Mutating a minibinder against the heme-degrading monooxygenase HmoA

A lone tyrosine stood out as the only aromatic residue at this site on HmoA, the target, from Actinomycetes. The site also held prolines, several aspartates and a strand with backbone groups open to hydrogen bonding. Binding was never measured; all structures and outcomes here were computed predictions.

Target sequence: MTTPYWTRPEPPYYVTVFTITPSGVDPDGYAAMNDRMIELAEQQPGYLGRESTLLADGSDLTVIYYTDAESIRAWQQHPEHLEAQRLGREKWLARYRVEIARVERAYEFTASEQPGSG

Starting binder, 81 residues: SEAAHQEAKQQYRIRAFALFKLRRKLATESQPLAKIRQEAVNVKEYIEGLAERFKDDPEVHPKFLQLAQDVQDNIDEVDRN

Modelled complex:
């Protein structure tokens, strides 16, 4: 259905991997700020895309793709993002983990195109 | 114990937020219905595990059972669309 690596260059490129567990406090406020953050992030230079899923325990796992490390640093320093992070630590988030990585190689395979598989 | 009871209440609050997110995803049509459905199924199963874990807590156990049913209602709504 969706491609796992929509609209990306050949490696290397960069990713941030977030695992975020919300606290359950002020869900409407969190949702509004999250919507704003997605809107702004999509407009940042170097943003390539994102993939996210809701885990069974209610946490979010999100991978955000960037052209370079400077794009990640610029987003980390964005004033509205810094404020969102402060509010998250103050009330909206119970826990989060962030990992930043450089992708050296990528492979893909799509099984529905293989003749005679079986 | 009182510590186990407070943990159960904390777990309930966090998982109730998962239902809030599932409802919002469905209402906004922000992702494919098949993905939303699978996320809801996984969340329901997790909540059912918590219901079993806290089955001896008379205040919180019924709340987990109701939460699992609310997630099932979300799955049923996806299936109607």
């Amino acid at each position: 259905m969706t491609t796992p690596y929509w609209t990306r260059p050949e490696p290397p490129y960069y990713v941030t991997v977030f695992t975020i567990t919300p606290s359950g406090v002020d869900p409407d406020g969190y949702a509004a700020m999250n919507d704003r953050m997605i809107e702004l992030a999509e407009q940042q230079p170097g943003y390539l895309g994102r993939e996210s899923t809701l885990l069974a325990d209610g946490s979010d796992l999100t991978v955000i793709y960037y052209t370079d490390a400077e794009s990640i640093r610029a987003w980390q320093q964005h004033p509205e993002h810094l404020e969102a992070q402060r509010l998250g630590r103050e009330k909206w988030l119970a826990r989060y983990r962030v990992e930043i990585a450089r992708v050296e190689r990528a492979y893909e395979f799509t099984a529905s195109e293989q003749p005679g598989s079986g | 114990s009182e510590a186990a009871h407070q943990e159960a209440k904390q777990q309930y609050r966090i998982r109730a937020f998962a239902l809030f997110k599932l409802r919002r995803k469905l209402a906004t049509e922000s992702q494919p219905l098949a993905k939303i459905r699978q996320e809801a199924v996984n969340v329901k199963e997790y909540i059912e595990g918590l219901a079993e874990r806290f089955k001896d807590d008379p205040e919180v156990h019924p709340k987990f059972l109701q939460l699992a049913q609310d997630v099932q209602d979300n799955i049923d709504e996806v299936d109607r669309n």

The binder met the target with two helices. On helix 1, F17 and F20 covered the patch around target P27 and Y30, while K21 and R24 formed salt bridges with target D60 and D35. Helix 2 followed the target's strand and loop from S52 to D57. This design served as the first lead.

Step 1. R15T with E39W was expected to weaken binding greatly. In the current lead, R15 on helix 1 hydrogen-bonded to the backbone of target D57, and E39 on helix 2 to target T53 and the L54 backbone. The variant could not be placed reliably. Threonine may have been too short, or tryptophan too bulky for the strand, but the two effects were not separated.

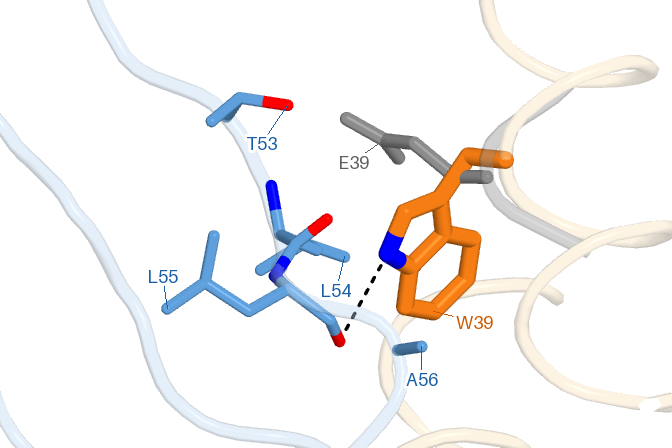
E39W beside target T53, L54, L55 and A56, with the old side chain gray, the new one orange and target residues blue. Dashes in these pictures mark polar contacts in a single prediction; a bond that most other predictions lack is treated as absent in the text.

Step 2. Carrying F20L, the modelled complex appeared less stable than the current lead. The phenylalanine on helix 1 had rested against target P27 and D28; leucine kept P27 and exchanged D28 for A31. Elsewhere, the hydrogen bond to target T53 passed from binder E39 to K35. A broad, flat ring probably covered the proline better than a branched chain.

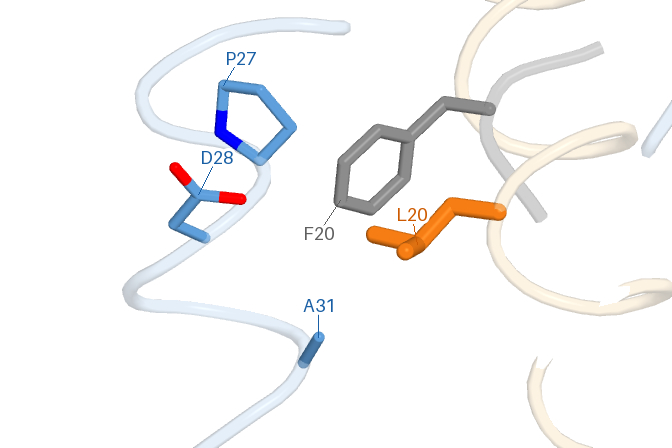
F20L with target P27, D28 and A31.

Step 3. With R13H and V43F, the binder was predicted to hold the target more loosely. On helix 1, histidine lost the arginine's hydrogen bond to the target S23 backbone and only grazed G24. On helix 2, phenylalanine met target L54, where valine had met A56. The binder shifted, giving up contacts made by its F17, F20 and L22. Either mutation could have caused the move.

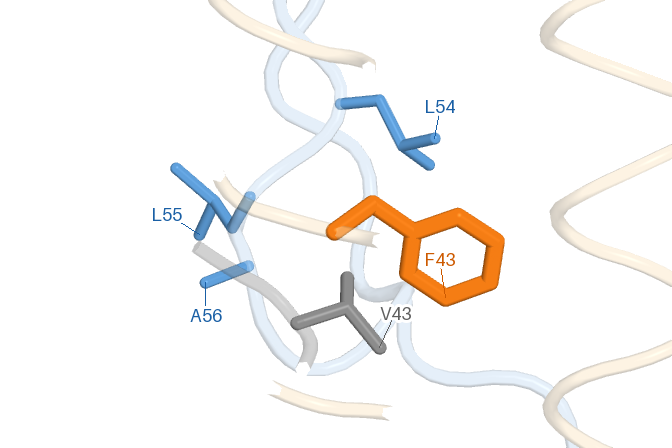
V43F near target L54, L55 and A56.

Step 4. F20P with E39M was expected to weaken binding severely. No dependable binding mode emerged. Proline tends to break a helix and may have distorted the stretch facing target P27 and D28, while methionine lacked the carboxylate suited to hydrogen bonding at target T53 and L54. The share of each remained unknown.

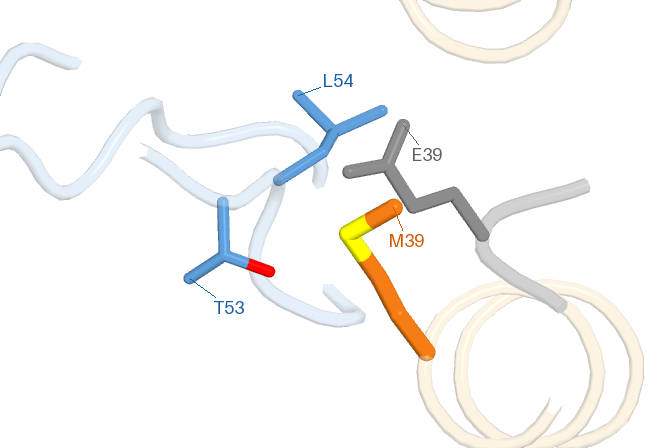
E39M next to target T53 and L54.

Step 5. Carrying R24E and N42E, the computed complex appeared far less stable than the current lead. Binder R24 had lain against target A31 and paired with D35, and binder N42, on helix 2, had touched target A56. The variant's placement was uncertain. Added carboxylates plausibly met repulsion from this acidic surface, though neither mutation was tested alone.

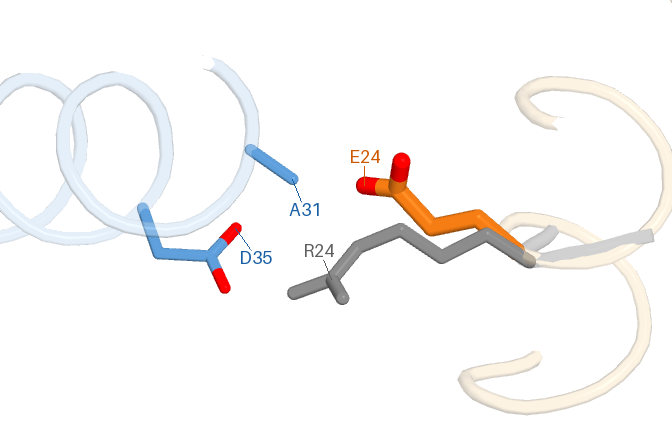
R24E with target A31 and D35, the variant laid onto the earlier design's pose.

Step 6. For K21H, the prediction was much looser binding. The lysine on helix 1 had formed a salt bridge with target D60, and without it the binder found no convincing position. Histidine, shorter and mostly uncharged at neutral pH, was presumably a poor partner for the aspartate.

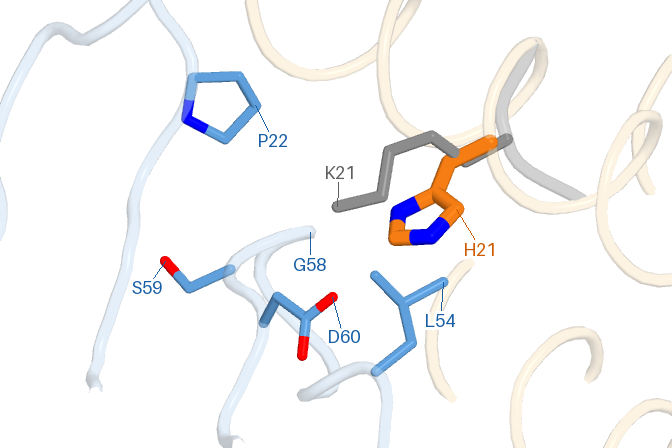
K21H among target P22, L54, G58, S59 and D60.

Step 7. K21L was expected to weaken binding. The drop was smaller than with histidine, but again no pose could be trusted. Leucine offered hydrocarbon like the stem of lysine, with no charge for target D60. Together, the two substitutions suggested that this position needed a positive group on a long side chain.

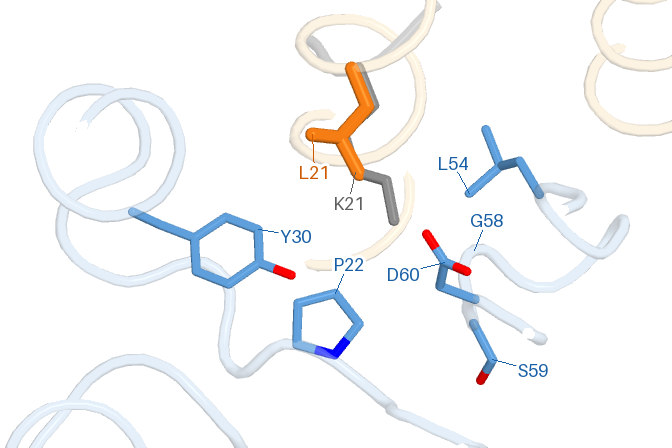
K21L among target P22, Y30, L54, G58, S59 and D60.

Step 8. Carrying R24Y, the modelled complex appeared much less stable than the current lead. Its geometry was too uncertain to read new contacts from. Tyrosine could in principle have covered target A31 as arginine did, but could not form a salt bridge with D35. Charge therefore seemed important at this helix 1 position too.

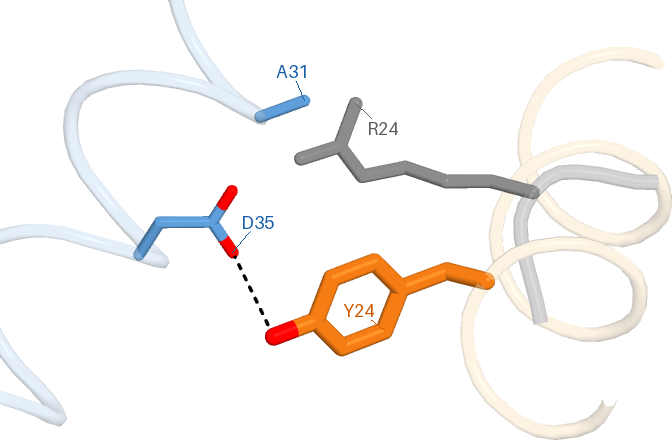
R24Y beside target A31 and D35.

Step 9. With Y46R, the binder was predicted to hold the target about as well as the current lead. The tyrosine on helix 2 had leaned on target A56 and D57. Arginine hydrogen-bonded to the backbone of target L54 and L55 and lay against L55 and A56, but the pose moved and binder F17 lost target P22, G24 and P27. Gains and losses apparently cancelled, and the starting design remained the current lead.

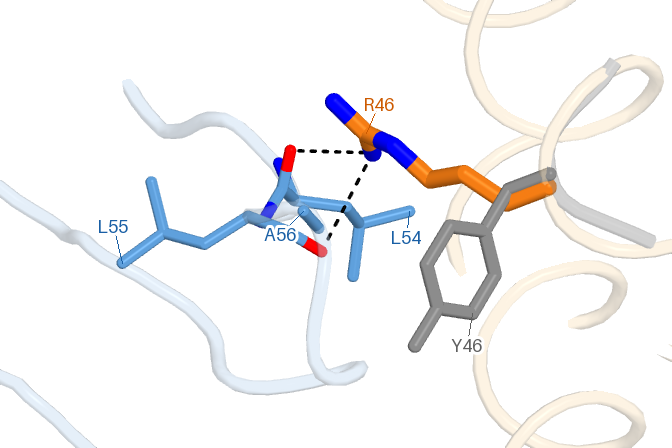
Y46R with target L54, L55 and A56, the old binder laid onto the new pose.

Step 10. F17Y was expected to improve binding. Phenylalanine on helix 1 had sat among target P22, G24, P27 and Y30, and tyrosine kept all but G24. The ring still suited the prolines and the aromatic neighbor. Its hydroxyl may have fitted a partly exposed edge, but no new hydrogen bond appeared, so the contacts left the gain unexplained. F17Y was carried forward.

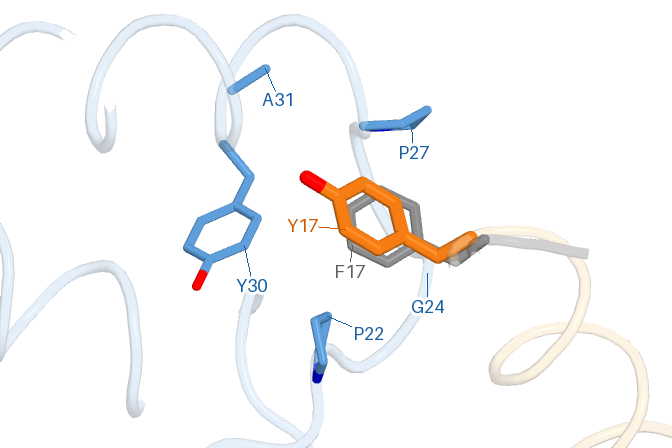
F17Y amid target P22, G24, P27, Y30 and A31.

Step 11. Carrying K21Y and N42M, the computed complex appeared far less stable than the current lead. Tyrosine settled against target L54 in place of the lysine's salt bridge with D60, while methionine touched target A56 as asparagine had. The lost charge pair was the likelier cause given steps 6 and 7, although a cost from N42M was not excluded.

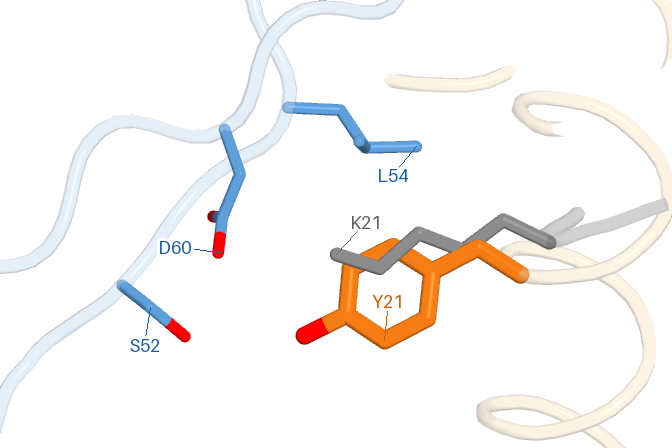
K21Y near target S52, L54 and D60.

Step 12. For N42G, the prediction was tighter binding. Asparagine had rested on target A56, whereas glycine hardly reached it. Removing the side chain may have eased the fit of helix 2 against the target loop, but glycine usually destabilizes helices and the contacts gave no clear explanation. N42G joined F17Y in the current lead.

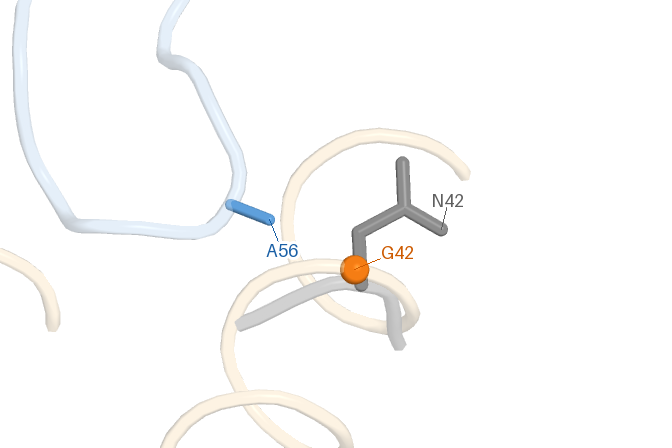
N42G opposite target A56.

Step 13. Y17L with K21Y was expected to weaken binding sharply. In the current lead, Y17 covered target P22, G24, P27 and Y30, and K21 paired with target D60. The variant had no well-defined binding mode. Removing both ring and charge probably deprived helix 1 of two anchors, but the cost of Y17L itself was not isolated.

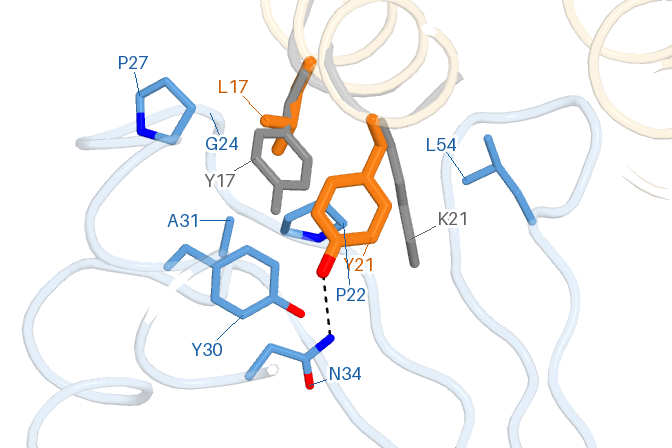
Y17L and K21Y with target P22, G24, P27, Y30, A31, N34 and L54.

Step 14. Carrying I14K, the modelled complex appeared much less stable than the current lead. Isoleucine on helix 1 had sat against target S23, while lysine merely brushed P22 and S23. New contacts from binder R15 to target D57 and binder P32 to target P4 did not compensate. Even on an acidic target, a positive charge without a partner seemed a poor trade for compact nonpolar packing.

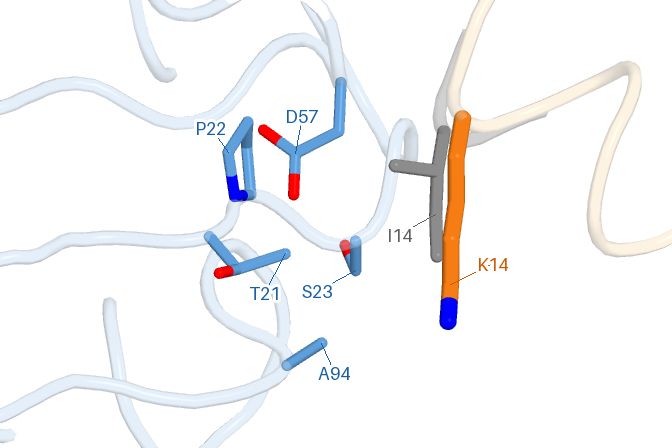
I14K near target T21, P22, S23, D57 and A94.

Step 15. With E39Q, the binder was predicted to hold the target more loosely. Glutamine preserved the packing and backbone hydrogen bond at target L54 but lost the glutamate's hydrogen bond to T53. Binder K35 also left target T53, although binder Q31 gained a bond to the target S52 backbone. The reduced hold on T53 may have explained the decline, and the current lead was unchanged.

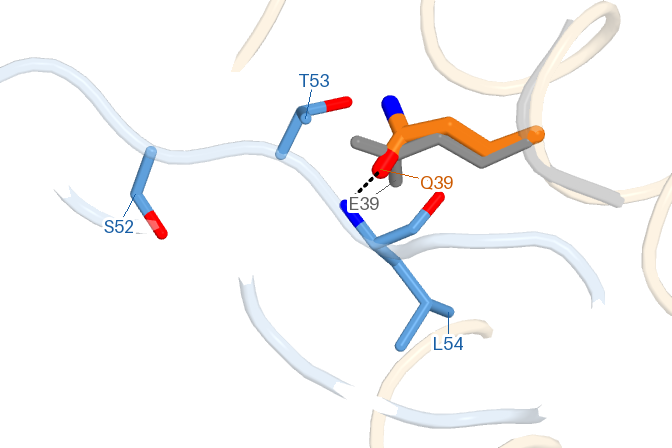
E39Q alongside target S52, T53 and L54.

Step 16. R15L with E39Q was expected to improve binding. Leucine lay against target D57, replacing the arginine's backbone hydrogen bond, and glutamine again kept L54 without T53. Binder I14 reached target T21 and binder K21 gained a hydrogen bond to the target G58 backbone, while some packing by binder R13, F20 and K21 was lost. Since E39Q alone had been unfavorable, the gain pointed to R15L, by itself or in concert with glutamine, perhaps through a reseating of helix 1. Both mutations were kept.

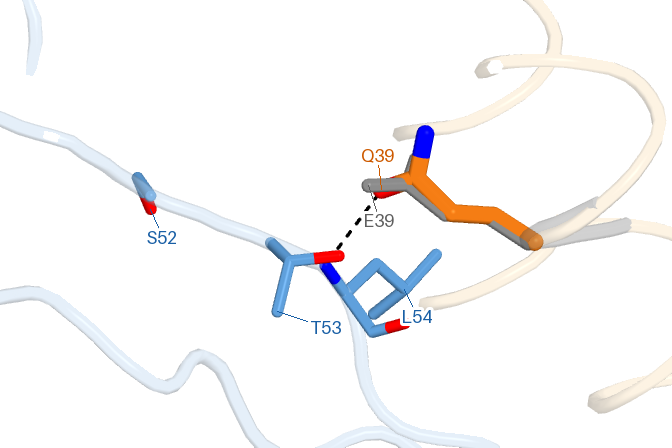
E39Q in the double mutant, with target S52, T53 and L54.

The best design overall came from step 16 and carried R15L, F17Y, E39Q and N42G. It was predicted to bind far better than the starting design, and its interface was modelled with confidence.

Final binder: SEAAHQEAKQQYRILAYALFKLRRKLATESQPLAKIRQQAVGVKEYIEGLAERFKDDPEVHPKFLQLAQDVQDNIDEVDRN

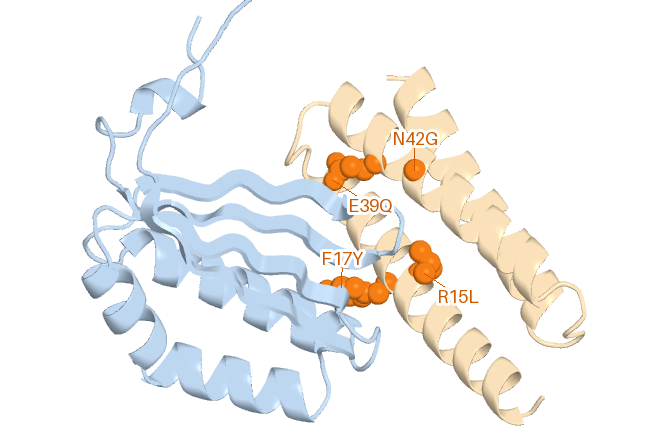
The whole final complex, with the target pale blue, the binder pale orange and the side chains that differ from the start as orange spheres.

On helix 1, the predictions favored aromatic packing beside long, positive side chains. Tyrosine was preferred at binder position 17, against target P22, G24, P27 and Y30, and phenylalanine at position 20, over target P27. Binder K21 and R24 paired with target D60 and D35, and every variant that replaced either fared worse. Aliphatic residues suited binder positions 14 and 15, facing target T21, S23 and D57.

On helix 2, the favored design hydrogen-bonded to the target backbone, from K35 to target S52 and from Q39 to target L54, though glutamine was favored only alongside L15. Glycine was preferred at binder position 42, with V43 and Y46 covering target L54, A56 and D57, and arginine was tolerated at 46. The predictions argued against removing either salt bridge, trading the ring at 20 for leucine, or placing lysine at 14. Proline in helix 1, added acidic residues and bulky aromatics at 39 or 43 also looked unfavorable, but only on the evidence of paired mutations.